Interviewer: The starting design is a nanobody against a metallopeptidase family protein from Verrucomicrobiota.

Target: MNFETLSRWADEEVKALVKILPHDVQAAAKRCVISFEPRPGMNPTDAELEGDELGLFEGTCLLDEPTPEEIPHIRLFVENLWEWVEQDEQDYRDEVGTTLLHELGHYLGWDEDEVSDRGLE

Starting binder: EVQLVESGGGLVQPGGSLTLSCAASGSHFIYYRMAWYRQAPGKKRELVAGINGRGKTEYMDSVKGRFTISRDNAKNSVYLQMNSLRAEDTAVYYCTARPLTVSAGNTSDYWGQGTLVTVSS

The two are predicted to dock like this:
Amino acid sequence: MNFETLSRWADEEVKALVKILPHDVQAAAKRCVISFEPRPGMNPTDAELEGDELGLFEGTCLLDEPTPEEIPHIRLFVENLWEWVEQDEQDYRDEVGTTLLHELGHYLGWDEDEVSDRGLE
Amino acid sequence: EVQLVESGGGLVQPGGSLTLSCAASGSHFIYYRMAWYRQAPGKKRELVAGINGRGKTEYMDSVKGRFTISRDNAKNSVYLQMNSLRAEDTAVYYCTARPLTVSAGNTSDYWGQGTLVTVSS
Repeated sequence: MNFETLSRWADEEVKALVKILPHDVQAAAKRCVISFEPRPGMNPTDAELEGDELGLFEGTCLLDEPTPEEIPHIRLFVENLWEWVEQDEQDYRDEVGTTLLHELGHYLGWDEDEVSDRGLE
Repeated sequence: EVQLVESGGGLVQPGGSLTLSCAASGSHFIYYRMAWYRQAPGKKRELVAGINGRGKTEYMDSVKGRFTISRDNAKNSVYLQMNSLRAEDTAVYYCTARPLTVSAGNTSDYWGQGTLVTVSS
């Protein structure tokens, strides 16, 4: 499966999920730049990563009171996601959504239980 | 935040068997790559075996065919079955967890306190 197709599928799922989020979570998601990459390694700061990650939040958590100039960024690693679900389209689409919610949790300052309670499963 | 508690270490004769267990606290266990590391006196820590949430495993060469890593996602637990034990397997064994959905600057593994395995006549 090529990167362009995986990115198109991921974008479709991100847009669909954001539309159904509660208003406060939806607003938070819309403040983030959400991007798709094959895997970590595009940025020099990716040296801290192991390479098998599914997603990464970069930015200041909302609880730490970011400035307006601090743009949160969620990076989804779509080839890792594809391998993670063993190359099944529906599982891939579901996993994109789950991964996005985990990374939004980092932005929102949610712990793992809050992410679960707000519909992550 | 993940807390890891190892158990099952002890004294065993060469050729014997032992099962290590690691219980993980927290939510979303499937999104953690679990591993066992060991450290013998005067030696560097080394990866023994790893398993991702979907069951893909890896092993260091010297334990292949003797050790088996497994996980039970329903019990938030990971296991190391150690067979045909040798004196060189004597070490403190550590359970580790690494998240696949990360935040920049917070990419470190979680570590347990360790459990001692002694292989001796």

How does it sit?

Designer: Every structure and binding effect here is predicted by computation, not measured. Numbering is sequential along each chain, with no antibody scheme. The binder's CDR3 loop pairs backbone to backbone with target Leu54, Gly55 and Phe57. CDR1 lies against the target's helices, and CDR2 meets target Trp84.

Interviewer: The first round combines binder mutations p.Arg54Phe and p.Val102Leu. Arg54, in CDR2, touches target Trp84, Val85 and Glu86. Val102, in CDR3, rests against target Glu53 and Leu56. What happens?

Designer: The pair is predicted to be strongly deleterious, with no reliable binding arrangement. Lost charge or crowding could be responsible, but the two mutations cannot be separated here.

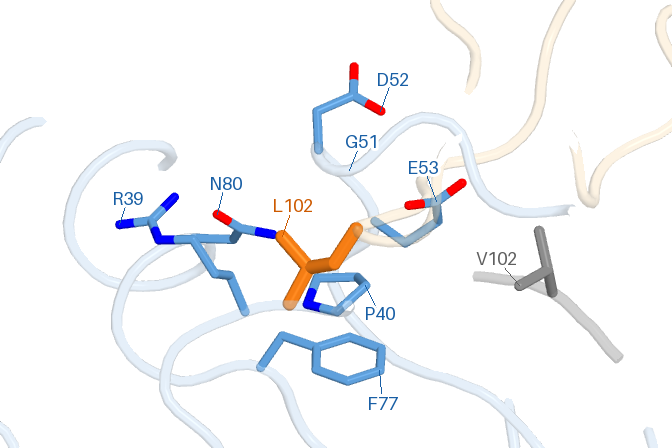
Binder p.Val102Leu on the earlier design's pose, with the old side chain gray, the new one orange and target residues, including Asp52, Glu53 and Phe77, blue. Each close-up shows one of several predicted models, with close polar atoms joined by dashes; the description keeps to bonds found in a majority of the models.

Interviewer: What about p.Thr101Leu in CDR3? The threonine lies against target His102, and its backbone hydrogen-bonds to target His106.

Designer: The modelled interface deteriorates sharply, and the binder cannot be placed with confidence. Leucine may be too large or too nonpolar for this spot.

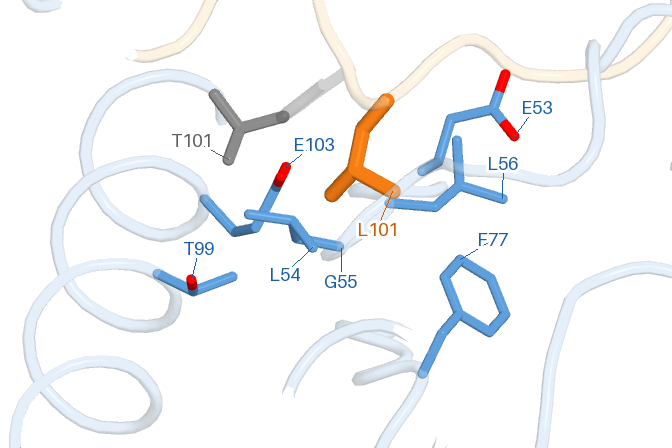
Binder p.Thr101Leu on the earlier pose, near target Gly55, Thr99 and Glu103.

Interviewer: Next come p.Arg54Leu and p.Arg98Trp. Binder Arg54 forms a salt bridge with target Glu86, while Arg98, in CDR3, bridges to target Asp52 and Glu53.

Designer: Together they are predicted to be deleterious. The leucine still touches target Trp84, but the tryptophan only grazes target Glu50. The salt bridges vanish, as do CDR3's hydrogen bonds to target Glu48. These acidic patches probably prefer positively charged partners.

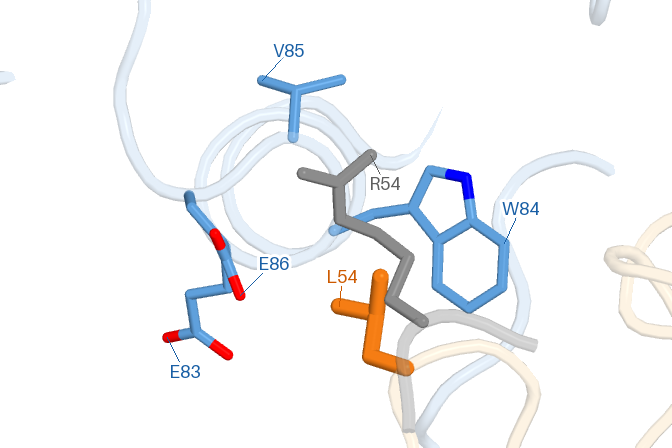
Binder p.Arg54Leu beside target Trp84, Val85 and Glu86.

Interviewer: And p.Val102Trp alone? Besides its side-chain contacts, this valine hydrogen-bonds through its backbone to target Gly55, Phe57 and Glu103.

Designer: It is predicted to be severely deleterious, and no dependable complex emerges. A bulky ring may keep the loop from lying along the target's strand. The starting design remains the best so far.

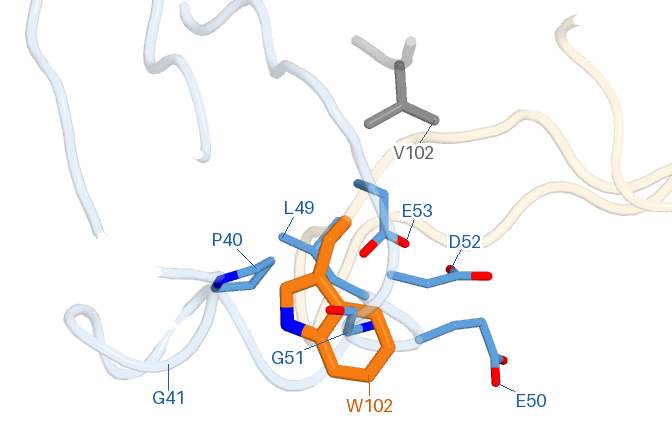
Binder p.Val102Trp on the earlier pose, near target Leu49, Glu50 and Glu53.

Interviewer: This round pairs p.Arg33His in CDR1 with p.Ser103Asn in CDR3. The arginine just brushes target Asp52, and the serine sits against target His106.

Designer: The modelled interface improves, so both mutations are carried forward in the best design so far. Each new residue keeps its predecessor's contact, while hydrogen bonds to target Glu48 and the contact with target Val85 disappear. The contacts don't explain the gain, and neither mutation can take sole credit.

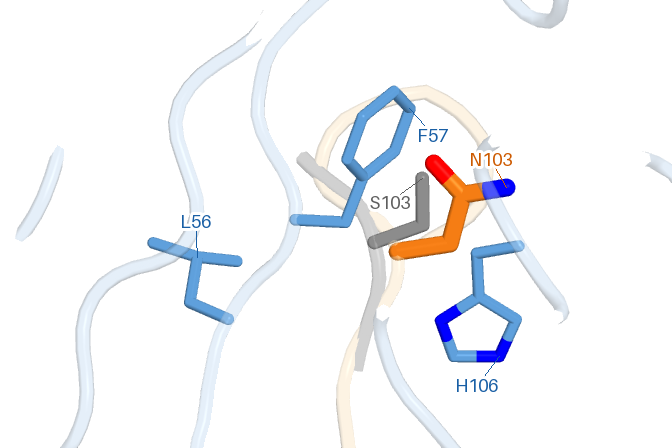
Binder p.Ser103Asn with target Leu56, Phe57 and His106.

Interviewer: How does p.Thr101Leu fare on this new background, where the threonine still touches target His102?

Designer: Again it is predicted to be strongly deleterious, leaving the binder's placement uncertain. The same result on two backgrounds suggests that leucine fits poorly at this position.

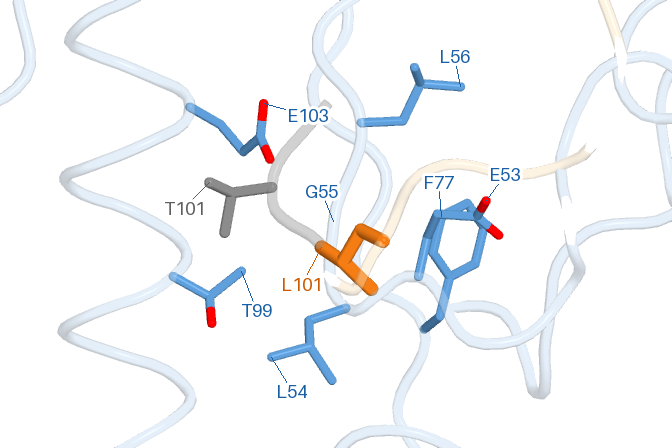
Binder p.Thr101Leu overlaid on the earlier pose, among target Leu54, Thr99 and Glu103.

Interviewer: Take p.Val102Asn with p.Asn103Tyr. The valine contacts target Glu53 and Leu56, and the existing asparagine contacts target His106.

Designer: The modelled interface deteriorates greatly, with no convincing fit. A polar side chain may suit target Leu56 less well than compact, nonpolar valine does, though the tyrosine could also contribute.

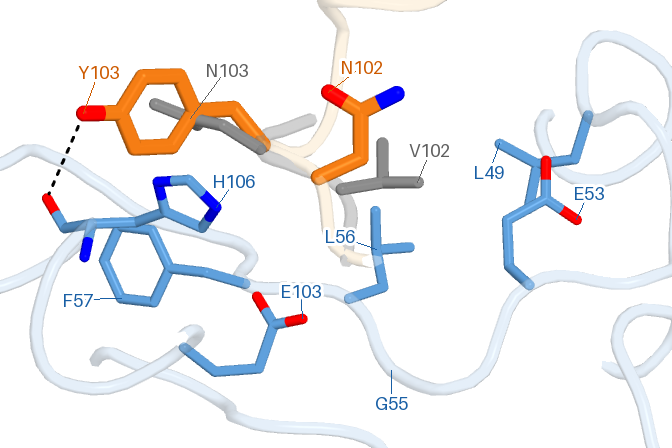
Binder p.Val102Asn and p.Asn103Tyr with target Glu53, Leu56, Phe57 and His106.

Interviewer: In CDR1, Ser27 touches target Glu112 and hydrogen-bonds to target Asp113. What does p.Ser27Asn do?

Designer: It is predicted to be neutral and is not carried forward. Asparagine loses the glutamate contact but keeps the hydrogen bond, so either small polar side chain seems adequate.

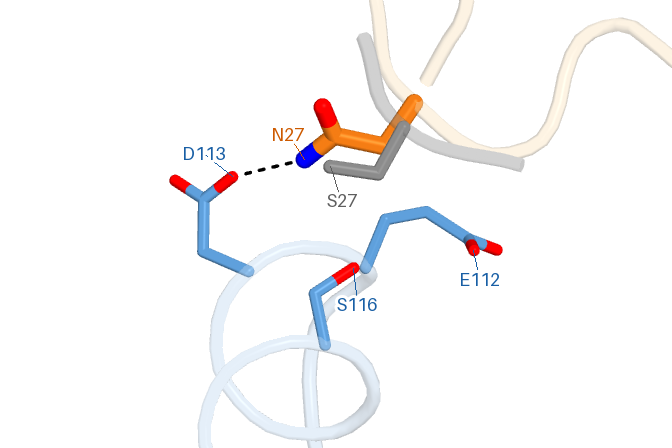
Binder p.Ser27Asn beside target Glu112, Asp113 and Ser116.

Interviewer: Then p.Arg98His, replacing the arginine that lies against target Glu50 and pairs with target Asp52 and Glu53?

Designer: That is predicted to be highly deleterious, and no trustworthy arrangement results. Histidine is shorter and mostly uncharged at neutral pH, so it probably cannot serve this acidic cluster as arginine does.

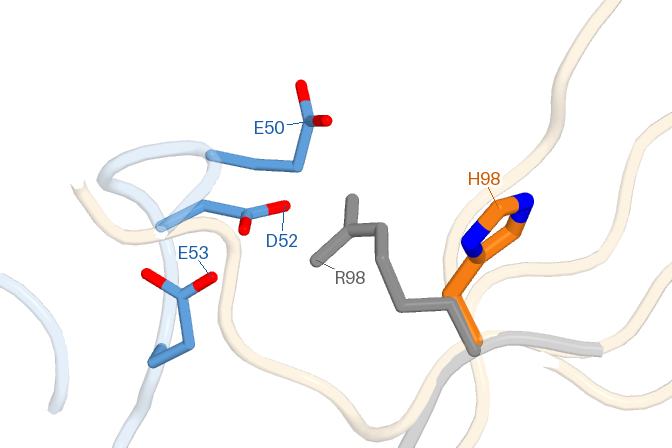
Binder p.Arg98His on the earlier pose, with target Glu50, Asp52 and Glu53.

Interviewer: Binder Gly53, in CDR2, makes only glancing contact with target Trp84. What about p.Gly53Tyr?

Designer: The modelled interface deteriorates badly, and the binder has no well-defined position. The loop may need a backbone shape that favors glycine, or it may lack room for a ring.

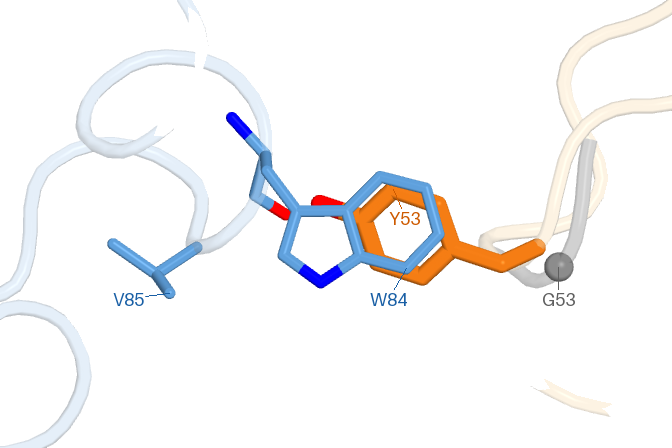
Binder p.Gly53Tyr on the earlier pose, beside target Trp84 and Val85.

Interviewer: The next round is p.Asp109Ser in CDR3. The aspartate has no consistent contact with the target.

Designer: This is predicted to be beneficial, and it joins the best design so far. Serine makes no steady contact either, but binder Ala104 now rests on target Leu56. The effect is presumably indirect: the loop may settle differently, or removing a negative charge may ease repulsion from the acidic target.

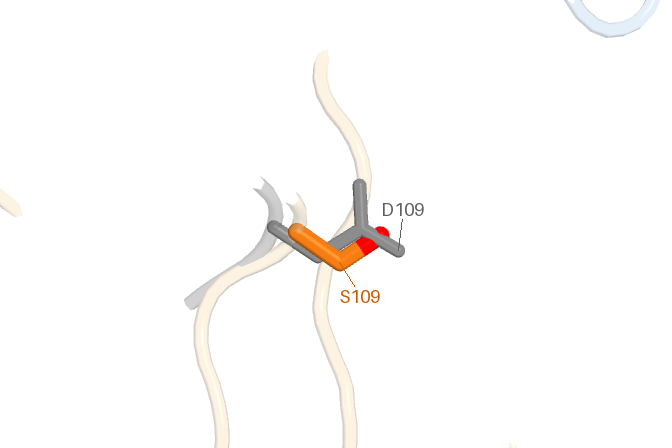
Binder p.Asp109Ser, with no target residue near enough to draw.

Interviewer: Now p.Asn52Ser with p.Thr101Ala. The CDR2 asparagine lies against target Trp84. The threonine, in this design, both touches and hydrogen-bonds to target His102.

Designer: The modelled interface deteriorates steeply. The serine scarcely reaches target Trp84, and binder Tyr31 loses contact with that ring. The alanine still touches target His102 but loses the hydrogen bond, although binder His28 gains one there. Trimming both side chains probably loosens the fit, with each one's share unknown.

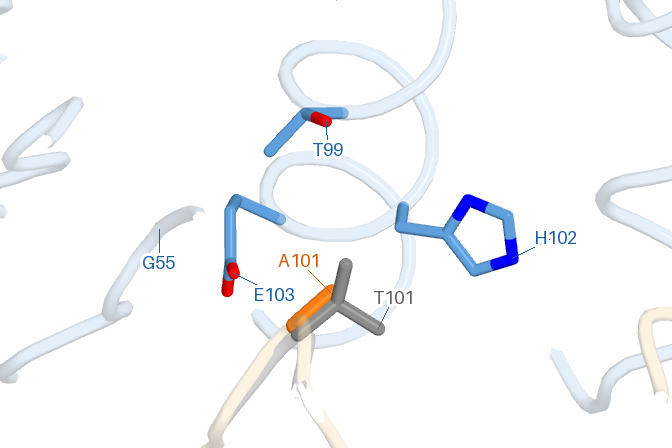
Binder p.Thr101Ala among target Gly55, Thr99, His102 and Glu103.

Interviewer: What of p.Ile30Val with p.Tyr31Trp in CDR1? The isoleucine only skims target Trp84. The tyrosine touches target Leu54, Trp84, Thr98 and His102, and hydrogen-bonds to target Glu95.

Designer: The combination is predicted to be strongly deleterious. The tryptophan touches target Glu95, Thr98 and His102, but loses the hydrogen bond and its contacts with target Leu54 and Trp84. Binder Arg54 also loses its salt bridge. Tyrosine's shape and hydroxyl may suit this site better, though the valine's effect is not isolated.

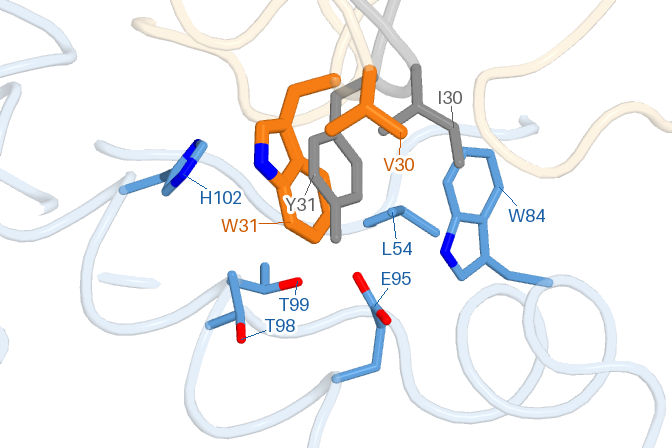
Binder p.Tyr31Trp and p.Ile30Val with target Leu54, Trp84, Glu95 and His102.

Interviewer: And p.Arg54Val by itself? The arginine rests on target Trp84, hydrogen-bonds to its backbone and pairs with target Glu86.

Designer: The modelled interface deteriorates. Valine keeps the contact with the tryptophan but makes neither polar interaction. In line with the earlier leucine and phenylalanine variants, this suggests that a nonpolar side chain does only part of arginine's job.

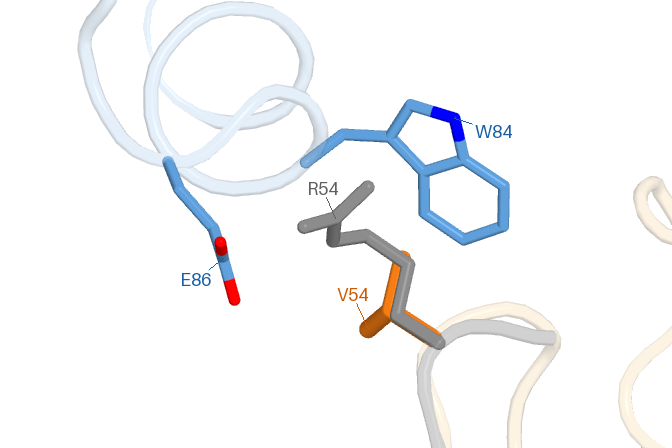
Binder p.Arg54Val beside target Trp84 and Glu86.

Interviewer: Consider p.His33Leu with p.Leu100Pro. The histidine grazes target Asp52. Leu100, in CDR3, nestles against target Asp52, Leu54 and Trp84, and pairs its backbone with target Leu54 and Gly55.

Designer: These are predicted to be severely deleterious, giving no credible complex. Proline lacks a backbone amide hydrogen and restricts the chain's shape, so it could disrupt the pairing. The mutation at binder position 33 may matter too.

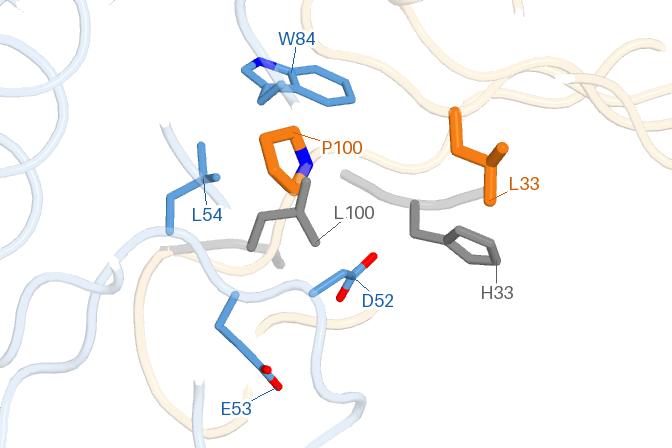
Binder p.Leu100Pro and p.His33Leu with target Asp52, Glu53, Leu54 and Trp84.

Interviewer: How about p.Asn103Phe, where the asparagine leans on target His106?

Designer: It is predicted to be deleterious. Phenylalanine keeps that contact and adds target Phe57 and Cys61, so the contacts alone don't account for the result. Touching more of the target need not make a better design.

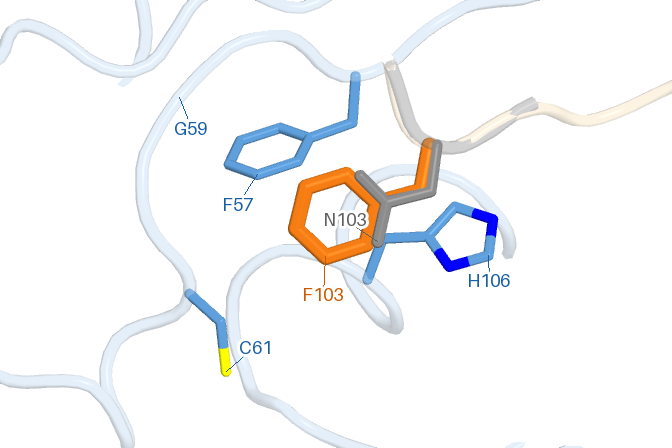
Binder p.Asn103Phe near target Phe57, Cys61 and His106.

Interviewer: And p.Tyr31Ser, replacing the ring that sits among target Leu54, Trp84, Thr98 and His102 and bonds to target Glu95?

Designer: The modelled interface deteriorates sharply. Serine retains only a faint contact with target Trp84, and binder Ala104 loses touch with target Leu56. Serine is probably too short to fill the site. Taken with the tryptophan variant, this points to a preference for tyrosine's particular shape and reach.

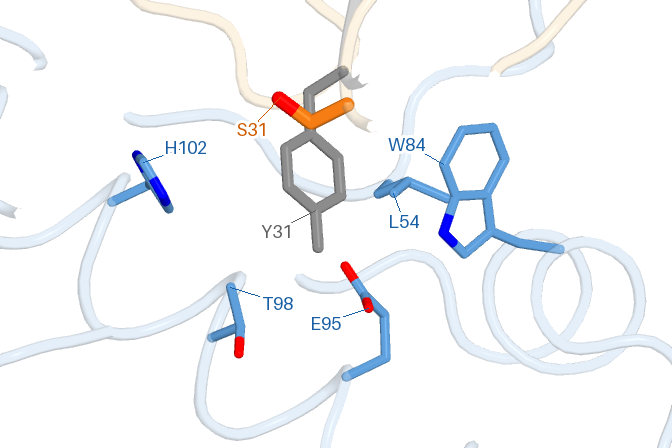
Binder p.Tyr31Ser with target Leu54, Trp84, Glu95, Thr98 and His102.

Interviewer: Which design is best overall?

Designer: The one carrying p.Arg33His, p.Ser103Asn and p.Asp109Ser. It is predicted to be far better than the start, with moderate confidence in its modelled interface.

Final binder: EVQLVESGGGLVQPGGSLTLSCAASGSHFIYYHMAWYRQAPGKKRELVAGINGRGKTEYMDSVKGRFTISRDNAKNSVYLQMNSLRAEDTAVYYCTARPLTVNAGNTSSYWGQGTLVTVSS

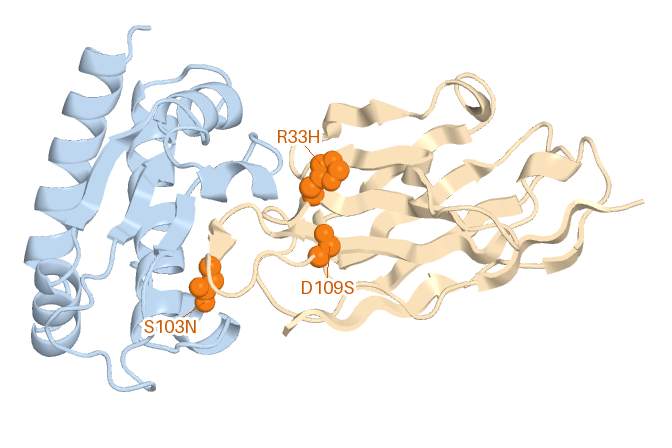
The whole final complex, with the target pale blue, the binder pale orange and the side chains that differ from the start as orange spheres.

Interviewer: So what does this target want from a binder?

Designer: The predictions favor a CDR3 whose backbone pairs with the target through binder Leu100, Val102 and Ala104, with a small polar threonine at 101 and a compact nonpolar valine at 102. They favor arginines at binder positions 54 and 98 to meet the acidic patches, and tyrosine at 31 to fill the site beside target Trp84 while bonding to target Glu95. Binder position 27 accepts serine or asparagine. His33 and Asn103 are favored as a pair in the binder, and serine is preferred to aspartate at 109.

In the binder, the predictions argue against replacing those two arginines or Tyr31, and against bulky side chains at 53, 101, 102 or 103. Proline at 100 and trimming 52 and 101 also look unfavorable, though that evidence comes only from paired mutations.